Target, a 5-hydroxyisourate hydrolase from the immigrans group: MNTRKLSTHVLETSTGKAAPNIKVTVYRLDEIQEWKAIRPGQTNADGRCLLLDHGEFPNGIYKLTFHVGAYFAAKNQTTLYPAIDIIAECNENQNYHIPLLLSPYGYTTYRGT

Starting minibinder, 68 residues: GYARLVEILKQEVRGHKKLARMLRKDIRDNGGDNERVRQDTDLLAVVPALHKRFKAALPVAEALNRAQ

In silico complex, binder last:
């Protein structure tokens, strides 16, 4: 029984606010070393997104692609980042929460619980 | 130039304070959701480290801007 989840939370450090409506695409590295798209996700009004739920989250190497360029473009802001990729190896039997602290000029990520 | 750097740093320093307030409010408002509270608490532990670094950088950037 696999009860673990993969989730994210996007917060814009330059404004001090959650970053809603950011498209997030999840990929898993397959056995021939190719990224296989699993499904799209999008941050909600609180900047949160549940990406994979129980039964959907086998062990492996995952890539989270945050489509932040479109987010900033909608706000008439320029950014260095058309997208931000975070690659993580998710082999522990526990939840993975990988937030993105975002500004137009830099970002921070780390593993939460 | 350094004027833009100063403005970026000021903006981030203000943003860190707002972010911390938002996270504390979310924890208060969602006390029955243990996973959400833990996620917010983890983030709230990170924000002071970012704030301290940006706040320390600001007077250096201001000095560089004046020397230009």
């Amino acid at each position: 029984m696999n009860t673990r989840k993969l989730s994210t939370h996007v917060l814009e450090t330059s404004t001090g606010k959650a970053a809603p409506n950011i498209k997030v695409t999840v990929y898993r590295l397959d056995e021939i070393q190719e990224w296989k798209a699993i499904r799209p996700g999008q941050t909600n009004a609180d900047g949160r997104c549940l990406l994979l739920d129980h039964g959907e989250f086998p062990n492996g190497i995952y890539k989270l692609t945050f489509h932040v360029g479109a987010y900033f473009a909608a706000k008439n802001q320029t950014t260095l980042y058309p997208a931000i990729d975070i690659i993580a190896e998710c082999n522990e039997n526990q939840n993975y929460h990988i937030p993105l602290l975002l500004s137009p000029y830099g970002y921070t990520t780390y593993r939460g619980t | 130039g350094y004027a833009r750097l100063v403005e970026i740093l000021k903006q981030e320093v203000r943003g860190h304070k707002k972010l911390a307030r938002m996270l504390r409010k979310d924890i208060r408002d969602n006390g029955g959701d243990n996973e959400r509270v833990r996620q917010d608490t983890d983030l709230l532990a990170v924000v002071p480290a970012l704030h301290k670094r940006f706040k320390a950088a600001l007077p250096v950037a201001e000095a560089l801007n004046r020397a230009q």

The site on the target combined strand residues, including H9, L11, R48, H97 and L101, with loop residues such as T13, S14, Y105, Y110 and T113. The binder faced it with two helices. Every structure and every effect on binding described here came from computation rather than experiment. Each design was compared with the parent sequence, the best one found up to that point.

## Design 1: E12→N

Binder E12, in helix 1, hydrogen-bonded to target T13 and S103 and lay against T13 and S14. With E12→N, the modelled interface was essentially unchanged. Asparagine kept only the bond to T13, suggesting that neither the charge nor the S103 bond was indispensable.

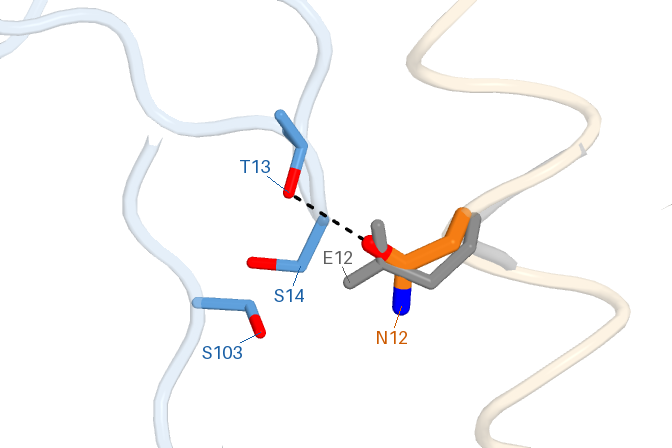
E12→N beside target T13, S14 and S103, with the old side chain gray, the new one orange and target residues blue. Each close-up shows one of several predicted models, with close polar atoms joined by dashes; the discussion ignores those that don't recur across predictions.

## Design 2: L19→F

The mutation L19→F replaced a helix 1 leucine that rested on target L11 and G16. The modelled interface deteriorated sharply. Phenylalanine reached target L11, T13 and L101, but both it and binder K18 were left without contact to G16. The rigid ring probably fitted this space poorly.

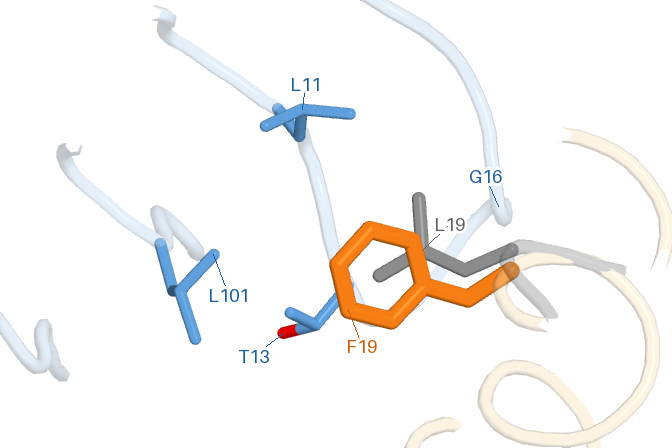
L19→F with target L11, T13, G16 and L101.

## Design 3: E12→T

E12→T substituted a β-branched residue for the binder glutamate that bonded to target T13 and S103. The modelled interface deteriorated. Threonine only grazed target T13 and S14, its hydroxyl apparently too near the backbone to make the bond that asparagine had kept.

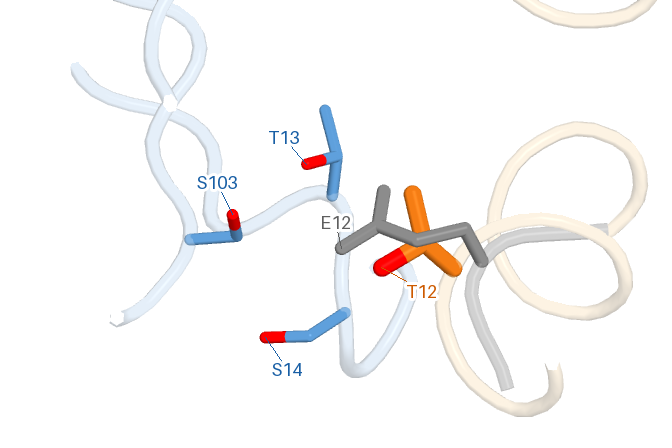
E12→T with target T13, S14 and S103.

## Design 4: L19→S

Binder L19, in contact with target L11 and G16, became small and polar through L19→S. This made the modelled interface deteriorate. Serine scarcely reached G16, and new contacts from binder M22 to target L11 and K17 seemed not to replace the lost hydrophobic packing.

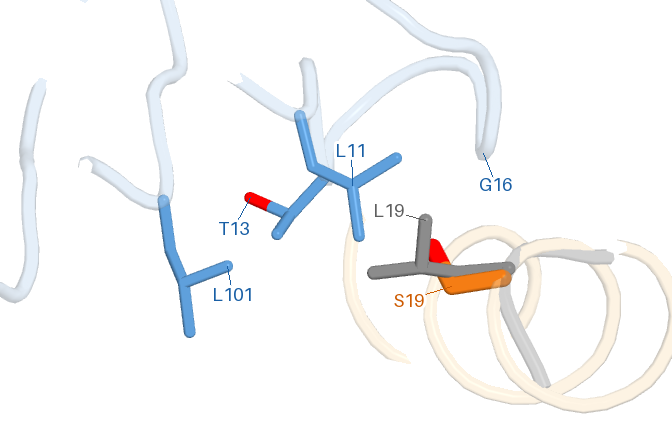
L19→S with target L11, T13, G16 and L101.

## Design 5: E12→D

E12→D shortened the binder's acidic link to target T13 and S103 by one carbon. The modelled interface held steady. Aspartate lay against T13 and bonded to the backbone of target S14, so one hydrogen bond to this loop may have been enough.

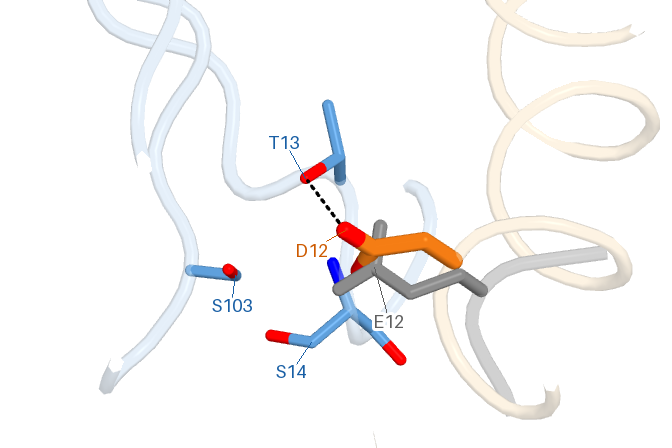
E12→D with target T13, S14 and S103.

## Design 6: D26→Q

Binder D26, in helix 1, formed a salt bridge with target R48. After D26→Q, the modelled interface deteriorated. Glutamine merely brushed target H9, D46 and R48, and the missing charge pair was the likely cost.

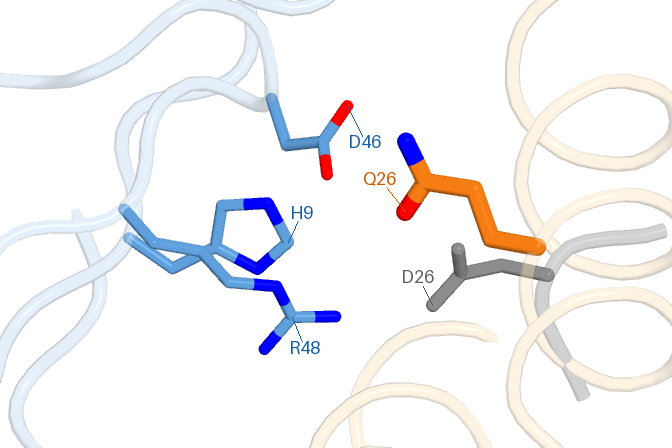
D26→Q with target H9, D46 and R48.

## Design 7: E35→G and Q39→N

E35→G and Q39→N both altered helix 2. Binder E35 had made a salt bridge with target K5 and a hydrogen bond to N95, while binder Q39 had bonded to target R48 and touched H97. The modelled interface deteriorated severely, and the binder could not be placed reliably. Lost polar contacts or glycine's loosening of the helix could have been responsible, but the two mutations were not tested separately.

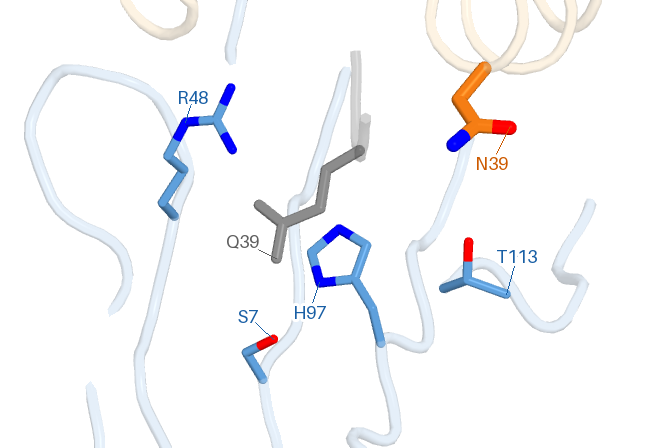
Q39→N, overlaid on the parent's pose, with target S7, R48, H97 and T113.

## Design 8: I8→Q

Binder I8, in helix 1, leaned on target Y105. I8→Q left the modelled interface about the same. Glutamine met the same tyrosine, which suggested that this contact did not require a hydrophobic residue.

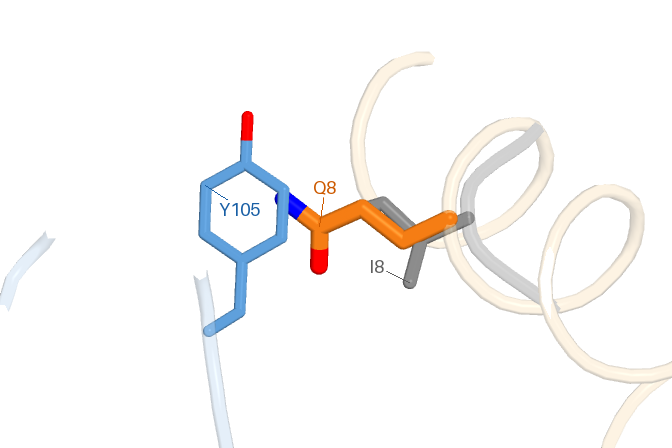
I8→Q with target Y105.

## Design 9: L19→K

L19→K put a positive charge where the binder's leucine met target L11 and G16. The modelled interface deteriorated greatly, and no dependable binding pose emerged. Burying a charge against hydrophobic surface was probably costly. Together, the substitutions here pointed to a need for a medium-sized aliphatic side chain.

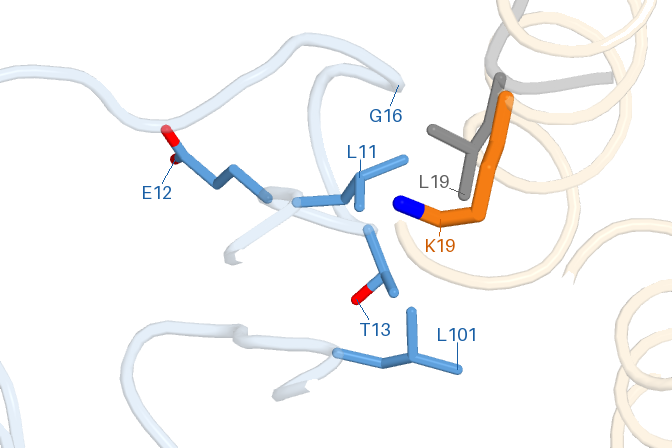
L19→K with target L11, E12, T13, G16 and L101.

## Design 10: D42→E

Binder D42, in helix 2, hydrogen-bonded to the side chain and backbone of T113, the target's last residue. With D42→E, the modelled interface improved. Glutamate kept both bonds and added packing against target G112 and T113. Its extra reach apparently outweighed the loss of contacts from binder K18 to target G16 and from binder E35 to target N95. This design became the parent sequence.

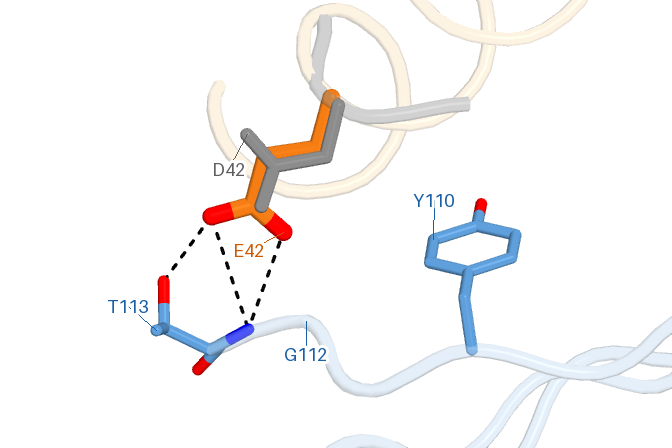
D42→E with target Y110, G112 and T113.

## Design 11: Q11→A

Q11→A trimmed a helix 1 glutamine that only skimmed target T13 and S14. The modelled interface was little affected. Alanine was just as marginal, so the amide had probably contributed little.

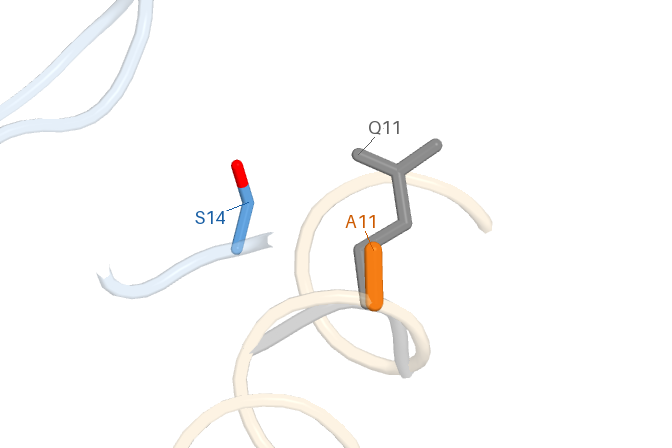
Q11→A with target S14.

## Design 12: Q11→K

The same binder glutamine, on the fringe of target T13 and S14, underwent Q11→K. No appreciable change in the modelled interface followed. Lysine hardly met S14, consistent with a peripheral position indifferent to size and charge.

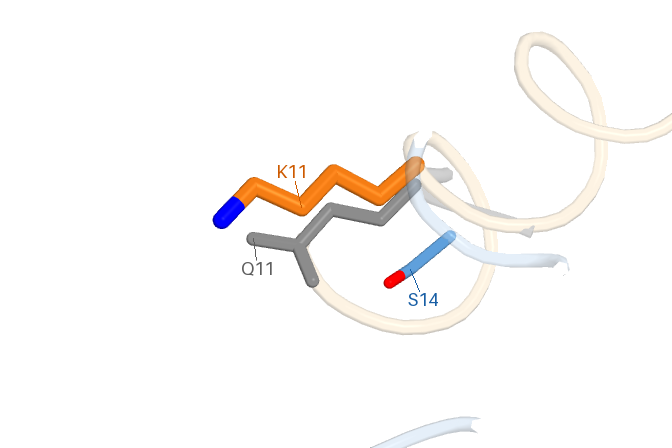
Q11→K with target S14.

## Design 13: G15→S and D40→Q

This design combined G15→S in helix 1 with D40→Q in helix 2. Binder G15 had lightly touched the target from T13 to G16, and binder D40 had formed a salt bridge with target R48. The modelled interface deteriorated drastically, leaving the binder's position uncertain. Serine might have crowded the loop, or the lost charge might have mattered, as it seemed to at binder D26. Neither mutation could be blamed alone.

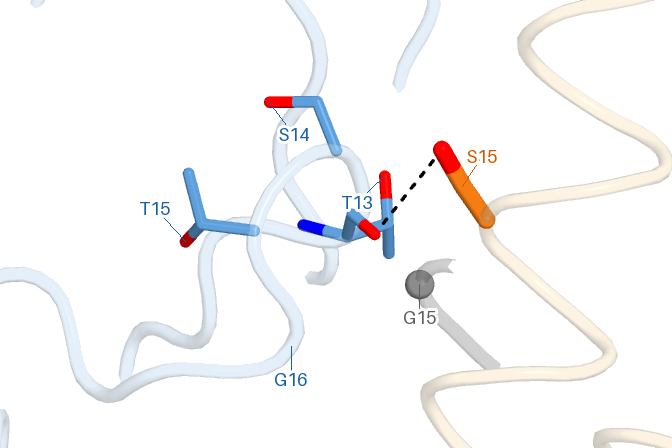
G15→S with target T13, S14, T15 and G16.

## Design 14: L43→M

Binder L43, in helix 2, sat against target L11, L101 and Y110. The modelled interface improved on making L43→M. Methionine retained all three partners and also reached target P99, its longer, flexible chain probably fitting this hydrophobic patch more closely. Binder H16, K18 and M22 gained contacts with target T13, G16 and L11 respectively, while a bond from binder R4 to target Y105 was lost. The mutation joined D42→E in the parent sequence.

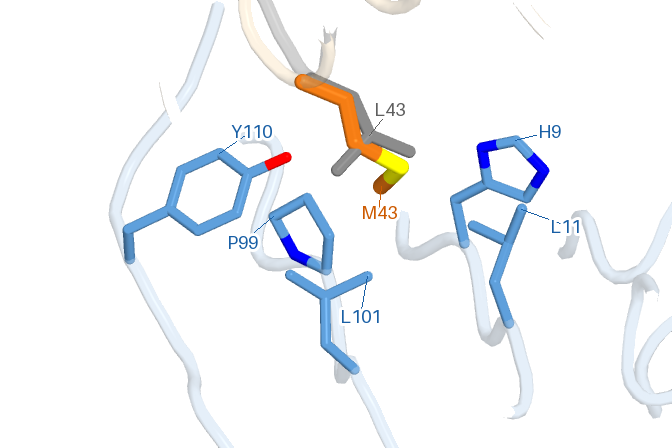
L43→M with target H9, L11, P99, L101 and Y110.

## Design 15: E12→Q and H16→L

E12→Q and H16→L were made together in helix 1. Binder E12 had been bonded to target T13, S103 and the S14 backbone, and binder H16 had rested on T13. The modelled interface improved. Glutamine kept only the T13 bond, and both new residues packed against that threonine. Binder M43 also reached target H9, and binder V47 reached target L101. Closer overall seating was a plausible reason, though neither mutation could be credited individually. Both entered the parent sequence.

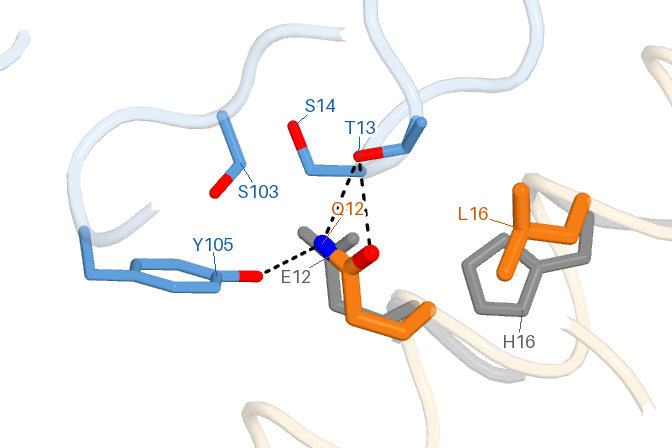
E12→Q and H16→L with target T13, S14, S103 and Y105.

## Design 16: Q39→D

By this stage, binder Q39 contacted only target H97. Under Q39→D, the modelled interface deteriorated. Aspartate gained hydrogen bonds to target H9 and H97 and a salt bridge with R48. However, binder M43 lost target L101 and Y110, and binder V47 also lost L101. The polar gains seemed to come at the expense of more valuable hydrophobic packing.

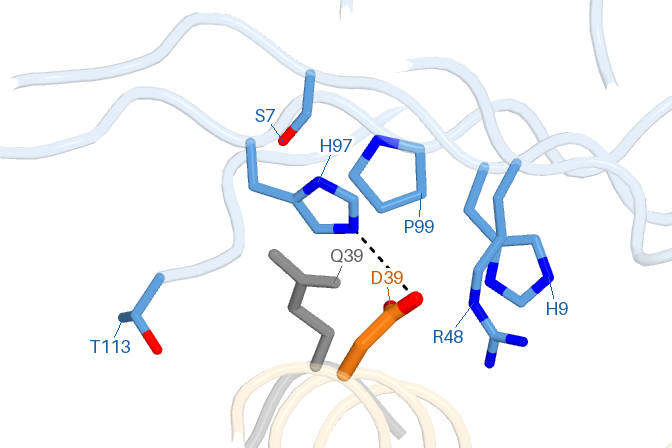
Q39→D with target S7, H9, R48, H97, P99 and T113.

## Design 17: Q39→H

Q39→H placed a ring where the binder's glutamine met target H97. The modelled interface remained comparable. Histidine kept that contact and, although binder E42 lost its packing on target T113, apparently spared the hydrophobic contacts that aspartate had disturbed.

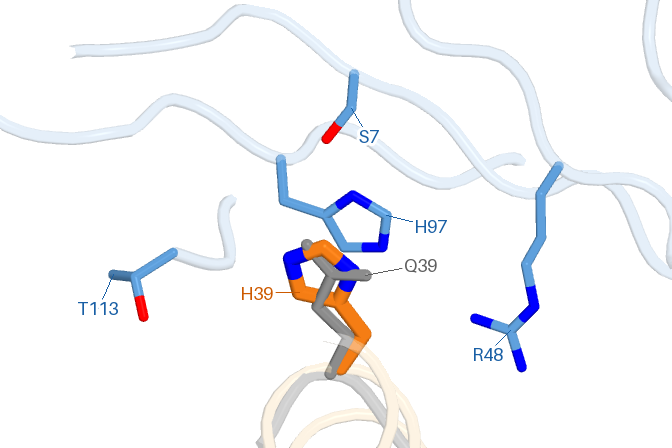
Q39→H with target S7, R48, H97 and T113.

## What the predictions favored

Design 15 was the best overall, carrying E12→Q, H16→L, D42→E and L43→M. Its modelled interface was confidently predicted and greatly improved over the starting one.

Final sequence: GYARLVEILKQQVRGLKKLARMLRKDIRDNGGDNERVRQDTEMLAVVPALHKRFKAALPVAEALNRAQ

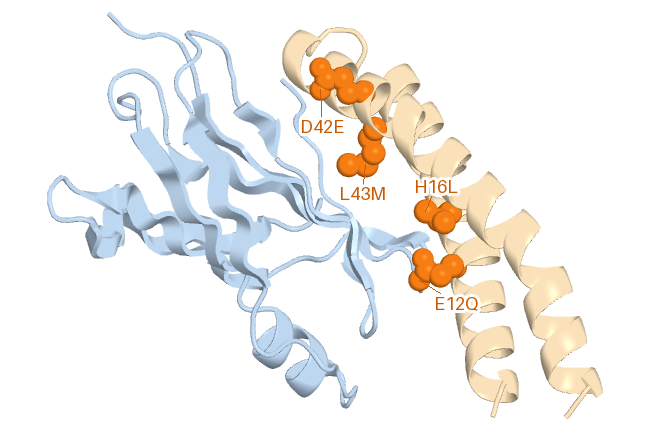
The final complex, with the target pale blue, the binder pale orange and the side chains that differ from the start as orange spheres.

The predictions favored a hydrophobic center over target L11, P99, L101 and Y110, supplied by leucine at binder position 19 and methionine at 43, supported by V46 and V47. Around it, they favored glutamate at binder 42 to reach the target's C-terminus, and an acid at 26 facing target R48. The binder's E35 and D40 salt bridges were retained, though neither was tested alone. Target T13 was best served by a hydrogen-bonding residue at binder 12, with glutamine paired with leucine at 16. Binder positions 8 and 11 tolerated the changes tried, and 39 accepted glutamine or histidine.

The computed results argued against aromatic, small polar or charged residues at binder 19, threonine at 12, neutralizing 26, and either paired change that unsettled the pose. They also disfavored aspartate at 39, where extra polar bonds came with a loss of central packing.